Researcher: The target is the CRISPR-associated endoribonuclease Cas2 from the Patescibacteria group, possibly just one domain: MALGLAAHSPRRRRRVFKNIPLEFNKIDRRVLQRIIREFHRDRLVDFKEDGDNGVRIILTEQGVKKALRYNIDAIFIEEPKKWDGKWRIVVFDIPEKMKKAREALRDKLRKLGFYQLQKSVFVFPFACHDEINFIVEFFELRSNVRIMTVLDITNEAELKLHFGLS

The starting design is a 69-residue minibinder: SIPVEIVAIAPDNDFLFRELLQLQKELAIELKRNGFPVRLRLIVKNPKKRPSYEAMHEQVKREVEEAVQ

Predicted complex (target, then binder):
């Protein structure tokens, strides 16, 4: 399909590539434009071209966030080589008017491997503040969600067994 | 010939930075496999994160070279 970059028309996506410098021969320019177009289609990344003296592709936070909106389910938390002995708890109080976002958050936490302690209380052993902050921001729930790092928790042995720790 | 320069402007979020580097890596590999010389560049605004982010970026450079072999 044409470039699937953002929710813009195919014409707008092709305009983004119009400024590739003409010093490339026509074949090289078409190949470069195809690669950029295919990369955008597959990754849905928004970026800036900034090269009067060559081709420069700038990858930014905004472009990454845009790409991630299409693939929120692929987000994962990297397991460390060694557990630091601490627990991360995600706690939320989300009103019924945002029920769909609340359920989407629960679903994502379960898919990330969180253990559900209560309806709105989830625990995970590994560092994940940045991942959770992005997800919470994506669902527009920043004011309703807290993440805490705690040293221990009651019934810790059950959690360790569940996560295969120590 | 003039290389295609892929510049990553590091966000102040380790998860987003990892994702941005993955995209830079994938684009670099695709361009190199199609015969374009590529230069990878990183801009880190937060000095507290610069050492770790630069180390991650150096690993990405090595991975790009290995993947094109």
């Amino acid at each position: 399909m044409a470039l699937g970059l953002a929710a813009h028309s195919p014409r707008r996506r092709r305009r983004v590539f119009k400024n590739i410098p003409l010093e490339f021969n026509k074949i090289d320019r078409r190949v470069l434009q195809r690669i950029i177009r295919e990369f955008h289609r597959d990754r849905l990344v928004d970026f800036k071209e900034d090269g009067d003296n060559g081709v420069r592709i700038i990858l930014t936070e905004q472009g990454v966030k845009k790409a991630l909106r299409y693939n929120i389910d692929a987000i994962f938390i990297e397991e460390p080589k060694k557990w630091d002995g601490k627990w991360r708890i995600v706690v939320f109080d989300i009103p019924e008017k945002m029920k769909k976002a609340r359920e989407a958050l629960r679903d994502k936490l379960r898919k990330l491997g969180f253990y559900q302690l209560q309806k709105s209380v989830f625990v995970f052993p590994f560092a994940c503040h940045d991942e959770i902050n992005f997800i919470v921001e994506f669902f527009e729930l920043r004011s309703n969600v807290r993440i805490m790092t705690v040293l221990d928790i009651t019934n810790e042995a059950e959690l360790k067994l569940h996560f295969g720790l120590s | 010939s003039i290389p295609v320069e892929i510049v990553a402007i590091a966000p102040d979020n380790d998860f987003l930075f990892r994702e941005l580097l993955q995209l830079q890596k994938e684009l670099a590999i695709e361009l190199k496999r199609n015969g374009f010389p590529v230069r990878l560049r990183l801009i880190v605004k937060n000095p507290k994160k610069r050492p770790s982010y630069e180390a991650m970026h150096e690993q990405v450079k090595r991975e790009v070279e290995e993947a094109v072999q």

How does it sit?

Modeller: Every structure and binding outcome here is computed, not measured. The binder's first strand pairs with the target's strand at V55 to L59. Its first helix lies across hydrophobic target residues, including I35, F39, V64, L68 and F134, with salt bridges to target R43, E78 and E131. Each candidate is compared with the template, the best design so far.

Researcher: In that helix, binder D14 hydrogen-bonds through its backbone to target D130, and L20 touches target L59, T60 and V64. Suppose D14G and L20M were present. Would predicted binding be poorer?

Modeller: No, better, and this becomes the template. G14 keeps the hydrogen bond, and M20 keeps leucine's partners. Removing a negative charge beside target D130 plausibly helps, though the substitutions aren't separated.

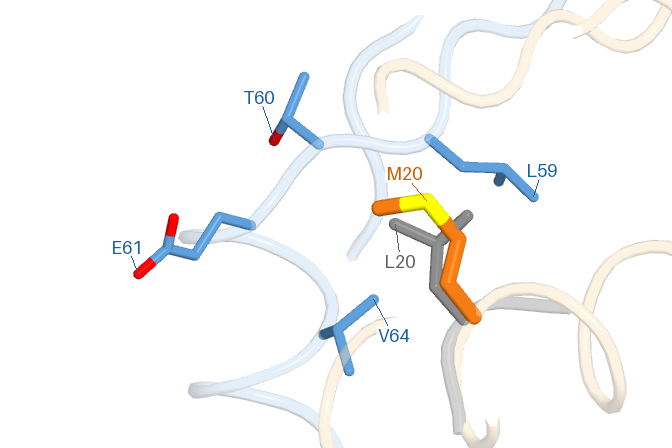
L20M near target L59, T60 and V64, with the old side chain gray, the new orange and target residues blue. Here and below, any dashes link polar atoms that lie close in one sampled model; some don't hold up in repeat predictions, and the text doesn't count them.

Researcher: Also in the helix, F15 meets target L68, I75, D130, E131 and F134, while L23 meets target F39 and L59. Is F15L with L23Q neutral in the predictions?

Modeller: No, it's beneficial, and both carry forward. L15 keeps every partner except D130, while Q23 only grazes target F39, V64 and A67. Leucine may fit this partly acidic site more comfortably, but either substitution could be responsible.

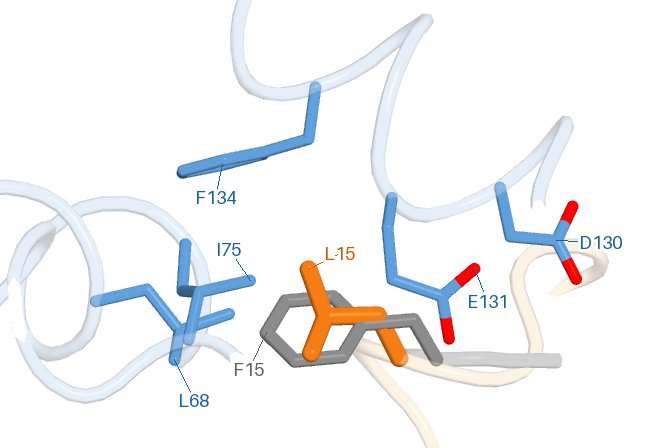
F15L among target L68, I75, D130, E131 and F134.

Researcher: I2, in the opening loop, rests against target F24, D28, R29 and L32. Helix residue Q24 touches target L59, and L27 touches target F39 and I57. Do I2R, Q24W and L27F do anything to modelled binding?

Modeller: Yes, they weaken it. R2 moves to target N53 and G54, and binder P3 loses its backbone bond to target V55. W24 stays on L59, and F27 adds target I36 and V45. Loosened strand pairing or crowding could outweigh those additions.

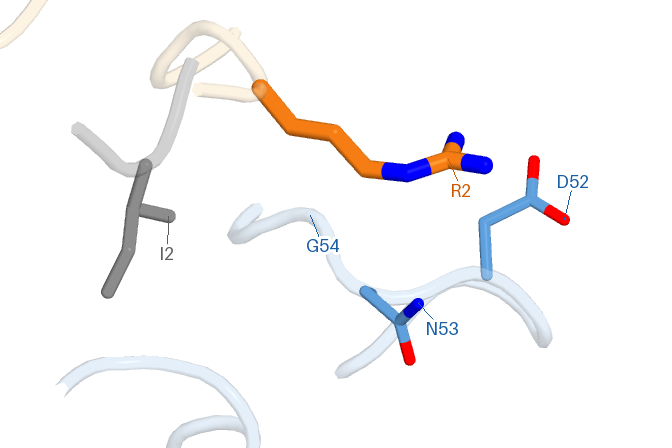
I2R near target D52, N53 and G54, with the old binder laid onto the new pose.

Researcher: Strand residue V7 touches target R56 and I58, and its backbone bonds to target I57 and L59. Does V7A, with I2L in the loop, weaken predicted binding?

Modeller: No, binding looks unaffected, and the template stays. L2 trades isoleucine's partners for target G54. A7 loses the side-chain contacts but keeps the hydrogen bonds, suggesting that backbone pairing matters more here.

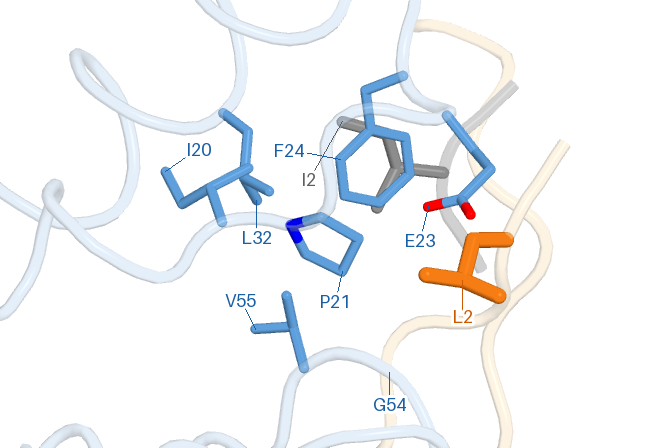
I2L with target I20, F24, L32, G54 and V55.

Researcher: Terminal S1 just brushes target F24 and D28, and helix residue E26 has no steady partner. Suppose S1M and E26D were present. Would the modelled binder be poorer?

Modeller: No, about as good as before, so neither is kept. M1 lies against target D28, and D26 forms a salt bridge with target R43. These may be too exposed to add much.

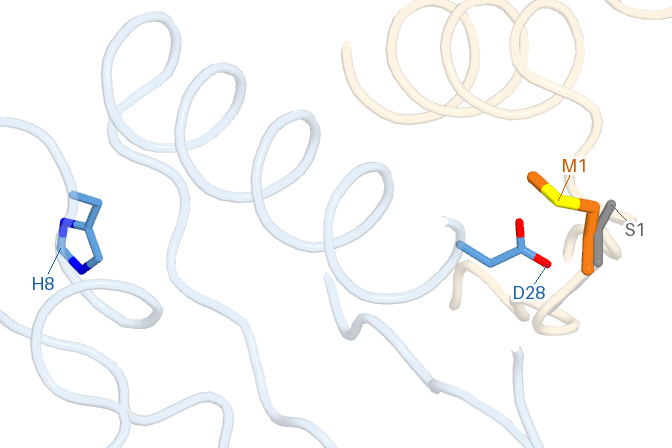
S1M with target H8 and D28.

Researcher: Strand residue V4 contacts target L32 and I57, and helix residue R18 forms salt bridges with target E78 and E131. Is V4L with R18Y predicted to be neutral?

Modeller: No, it's strongly detrimental. L4 touches target F24, L32 and V55, binder I2 loses much of its packing, and Y18 finds no lasting partner. Losing a positive charge beside the glutamates is a likely cost, though L4 may contribute.

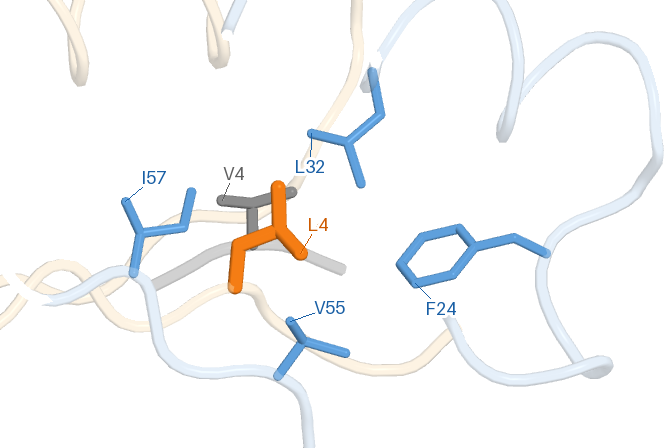
V4L among target F24, L32, V55 and I57.

Researcher: In the helix, G14 has its backbone bond to target D130, and E19 lies against target V64 and L68. Do G14Y and E19L affect predicted binding at all?

Modeller: Yes, they weaken it greatly. Y14 leans on D130 without the hydrogen bond, L19 retains only L68, and binder I2 again slips. Tyrosine may be too bulky at the helix's start, but the blame could be shared.

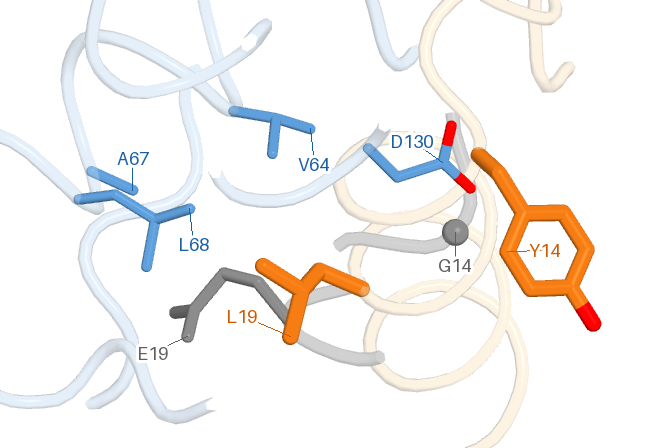
E19L and G14Y with target V64, A67, L68 and D130.

Researcher: In the loops, I9 skims target I58 and L59, R39 has no steady contact, and R41 sits near target R56. Do I9P, R39M and R41P weaken modelled binding?

Modeller: No, they strengthen it, giving a new template. P9 settles against I58, while M39 and P41 make no steady target contact. With R41's like charge gone, binder E5 also packs against R56. Less repulsion and stiffer loops are both plausible reasons.

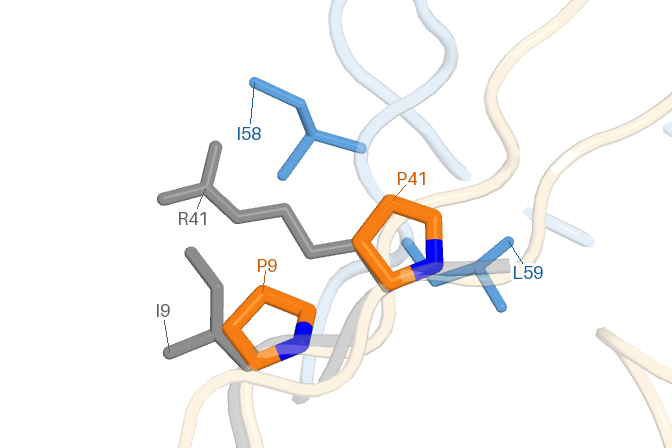
I9P and R41P, with target I58 and L59.

Researcher: Loop residue P3 touches target F24 and G54 and backbone-bonds to target V55. In the helix, L15 meets target L68, I75, E131 and F134, and Q23 meets target V45. Suppose P3N, L15F and Q23E were present. Would predicted binding suffer?

Modeller: Yes, badly. N3 keeps only the backbone bond, F15 touches target D130 again, and E23 hardly reaches target F39 and L59. Binder E26 loses its salt bridge to target R43. This fits the earlier gain with L15 and Q23 without isolating either.

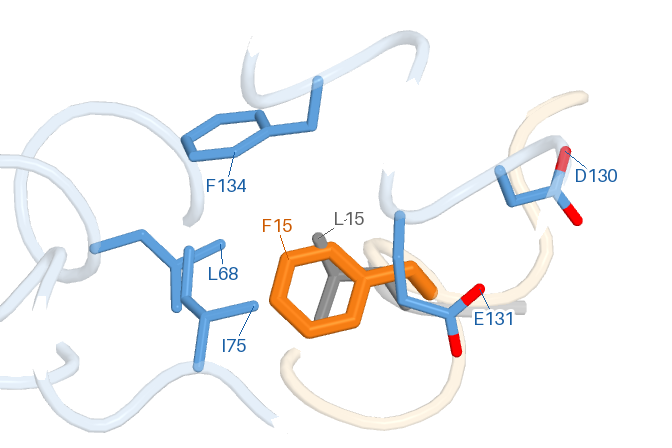
L15F among target L68, I75, D130, E131 and F134.

Researcher: Helix residue E19 still touches target V64 and L68, and loop residue F36 covers target D28, V31 and L32. Is E19Q with F36Y neutral for computed binding?

Modeller: No, it's detrimental. Q19 adds target A67, and Y36 hydrogen-bonds to the backbone of D28 and L32. Binder I2 leaves target L32, and P11 leaves target E61. The contacts don't clearly explain the decline.

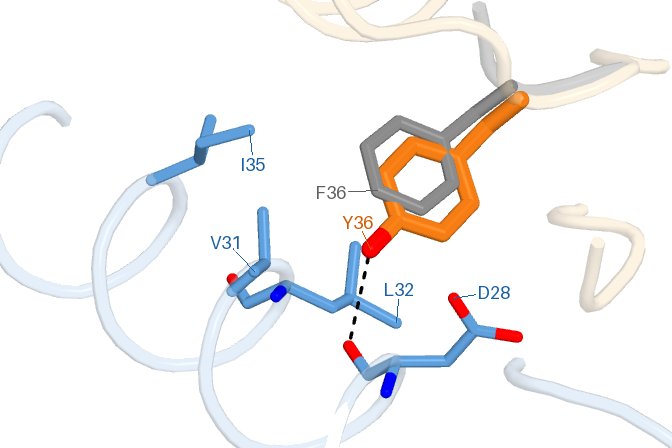
F36Y with target D28, V31, L32 and I35.

Researcher: I2 now lies against target I20, F24, D28, R29 and L32, and V7 against target R56 and I58. R18 has its salt bridges plus a hydrogen bond to target F76's backbone. Do I2N, V7L and R18N change predicted binding?

Modeller: Yes, they weaken it drastically. No reliable pose emerges, so new contacts can't be described. Asparagine can't replace arginine's charge or reach, which fits the R18Y candidate, but the other substitutions may matter too.

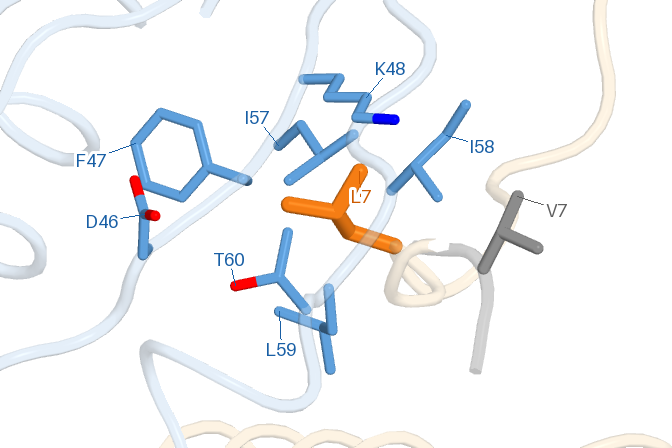
V7L near target I57, I58 and L59, with the variant laid onto the earlier design's pose.

Researcher: Loop residue N13 touches target D130 and hydrogen-bonds to its backbone. Does N13R, with I2Y at that patch around target F24, weaken predicted binding?

Modeller: Yes, severely, and the binder's placement becomes uncertain. Arginine might seem suited to an aspartate, but it may be unable to reproduce asparagine's short-range backbone bond. Tyrosine's bulk is another possible cause.

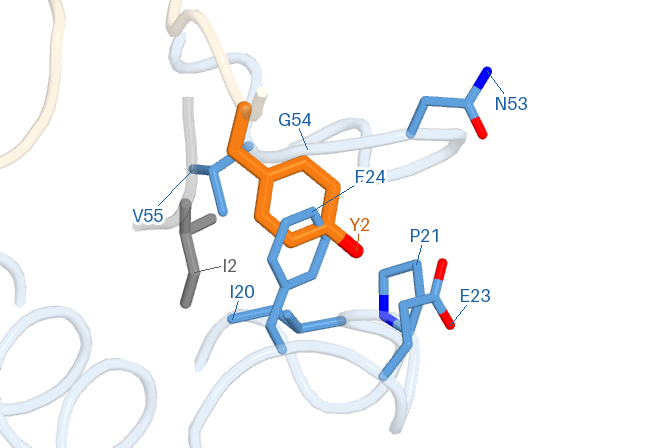
I2Y near target I20, F24 and V55, with the variant laid onto the earlier design's pose.

Researcher: Helix residue L16 nestles among target E61, V64, K65 and F134, and loop residue R50 forms a salt bridge with target D130. Suppose L16G and R50Q were present. Would the modelled binder be poorer?

Modeller: Yes, far poorer, with no trustworthy pose. Glycine removes the hydrophobic side chain and can destabilize a helix, while glutamine removes the charge. Either could account for it.

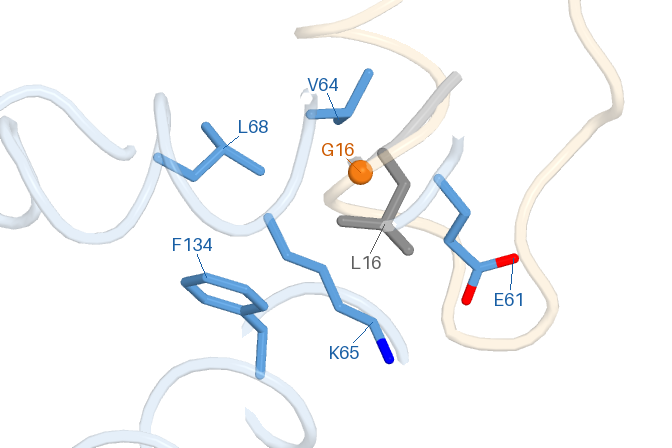
L16G near target E61, V64, K65 and F134, with the variant laid onto the earlier design's pose.

Researcher: Return to V7, against target R56 and I58, and L27, against target F39 and I57. Is V7T with L27F predicted to be neutral?

Modeller: No, it's very detrimental. T7 keeps the backbone bonds but loses I58. F27 adds target I35, I36 and V45, while binder P9 and M20 lose target I58 and T60 respectively. Both candidates containing F27 decline, so the ring may wedge the helix outward, though it never appears alone.

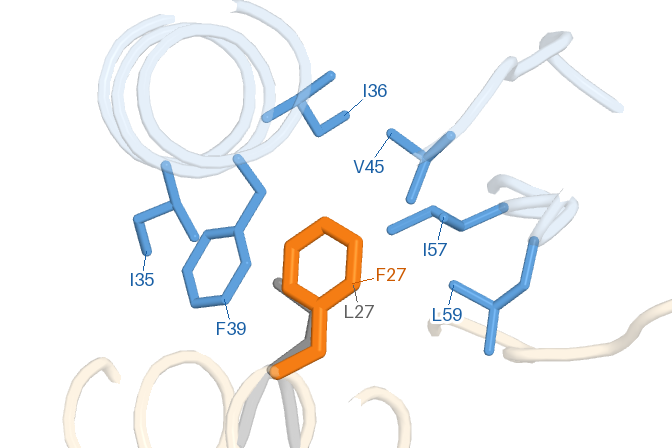
L27F among target I35, I36, F39, V45 and I57.

Researcher: Helix residue E30 rests on target I35 and F39. Does E30Q, with I2F at the patch around target F24, do anything to computed binding?

Modeller: Yes, it weakens it markedly. Q30 loses F39. F2 leaves target F24 and R29 and picks up target G54 and V55. A ring may fit poorly there, but I2L also shifted without a predicted penalty, so the contacts don't settle it.

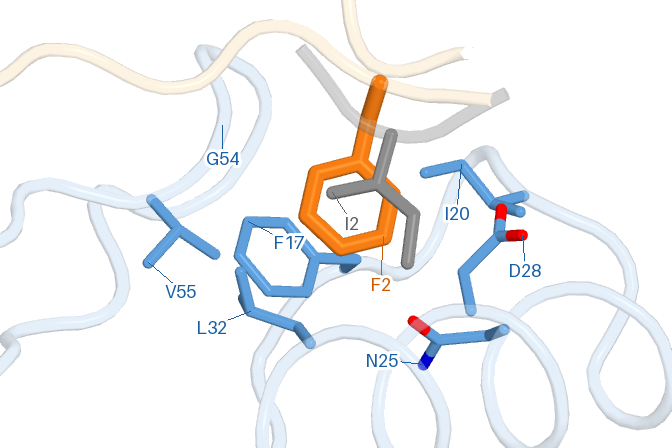
I2F with target I20, D28, L32, G54 and V55.

Researcher: P3 touches target F24 and G54, V7 touches target R56 and I58, and L16 sits among target E61, V64, K65 and F134. Do P3H, V7Y and L16W weaken predicted binding?

Modeller: Yes, by a lot. The backbone bonds survive, but H3 loses its packing, Y7 loses R56, and W16 meets only target K65 and L68. Binder V4, P9 and P11 also lose contacts, suggesting the larger side chains disturb the overall fit.

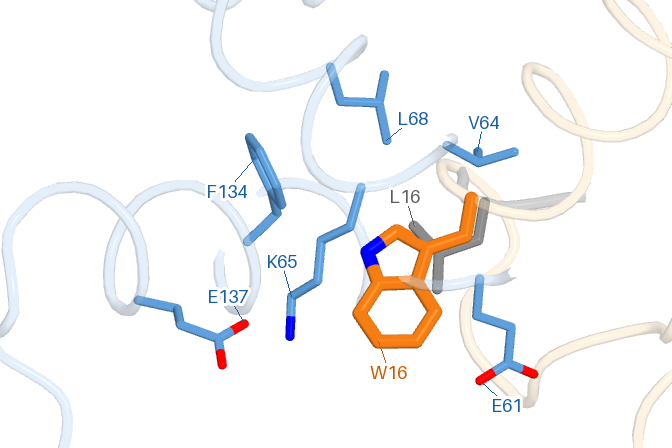
L16W with target E61, V64, K65, L68 and F134.

Researcher: Strand residue I6 touches target L59, and helix residue E19 touches target V64 and L68. Suppose I6D and E19K were present. Would predicted binding be poorer?

Modeller: Yes, much poorer, and no dependable pose remains. Aspartate would put a charge against a leucine and is a poor strand former. Reversing the charge at binder position 19 may also hurt.

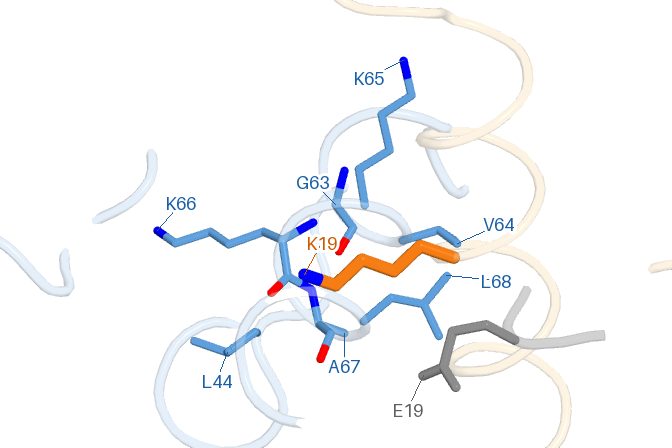
E19K near target V64, K65 and L68, with the variant laid onto the earlier design's pose.

Researcher: Which design is best overall?

Modeller: The one carrying I9P, D14G, F15L, L20M, L23Q, R39M and R41P. It is predicted to bind far better than the start, with a confidently modelled interface. Its sequence is: SIPVEIVAPAPDNGLLFREMLQQQKELAIELKRNGFPVMLPLIVKNPKKRPSYEAMHEQVKREVEEAVQ

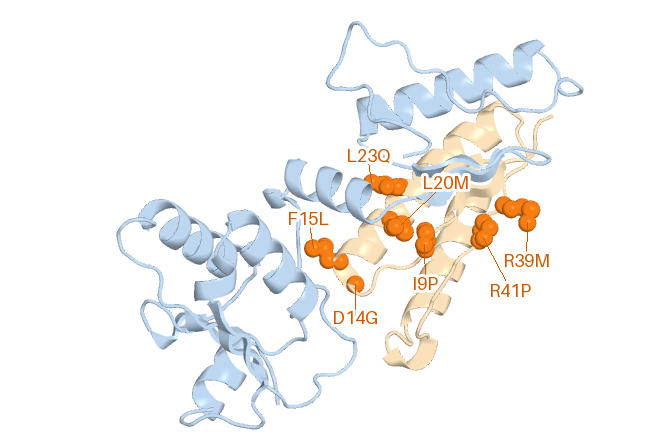
The final complex, target pale blue and binder pale orange, with side chains that differ from the start as orange spheres.

Researcher: What does this target want from a binder?

Modeller: The predictions favor backbone pairing of binder positions 3, 5 and 7 with target V55 to L59, supported by compact hydrophobic residues at 2, 4, 6 and 7 and prolines at 3 and 9. Along the helix, they favor aliphatic side chains at 15, 16, 20 and 27, with E19 and E30 retained and F36 beyond it. The target's acidic patch of E78, D130 and E131 suits binder R18, R50, N13 and an uncharged G14.

They disfavor like charges near target D130 or R56, a charge at binder position 6, and aromatic replacements at 2, 7, 14, 15, 16, 18 or 27. Substitutions always come in groups here, so each single-position preference is an inference, and extra contacts alone don't ensure better predicted binding.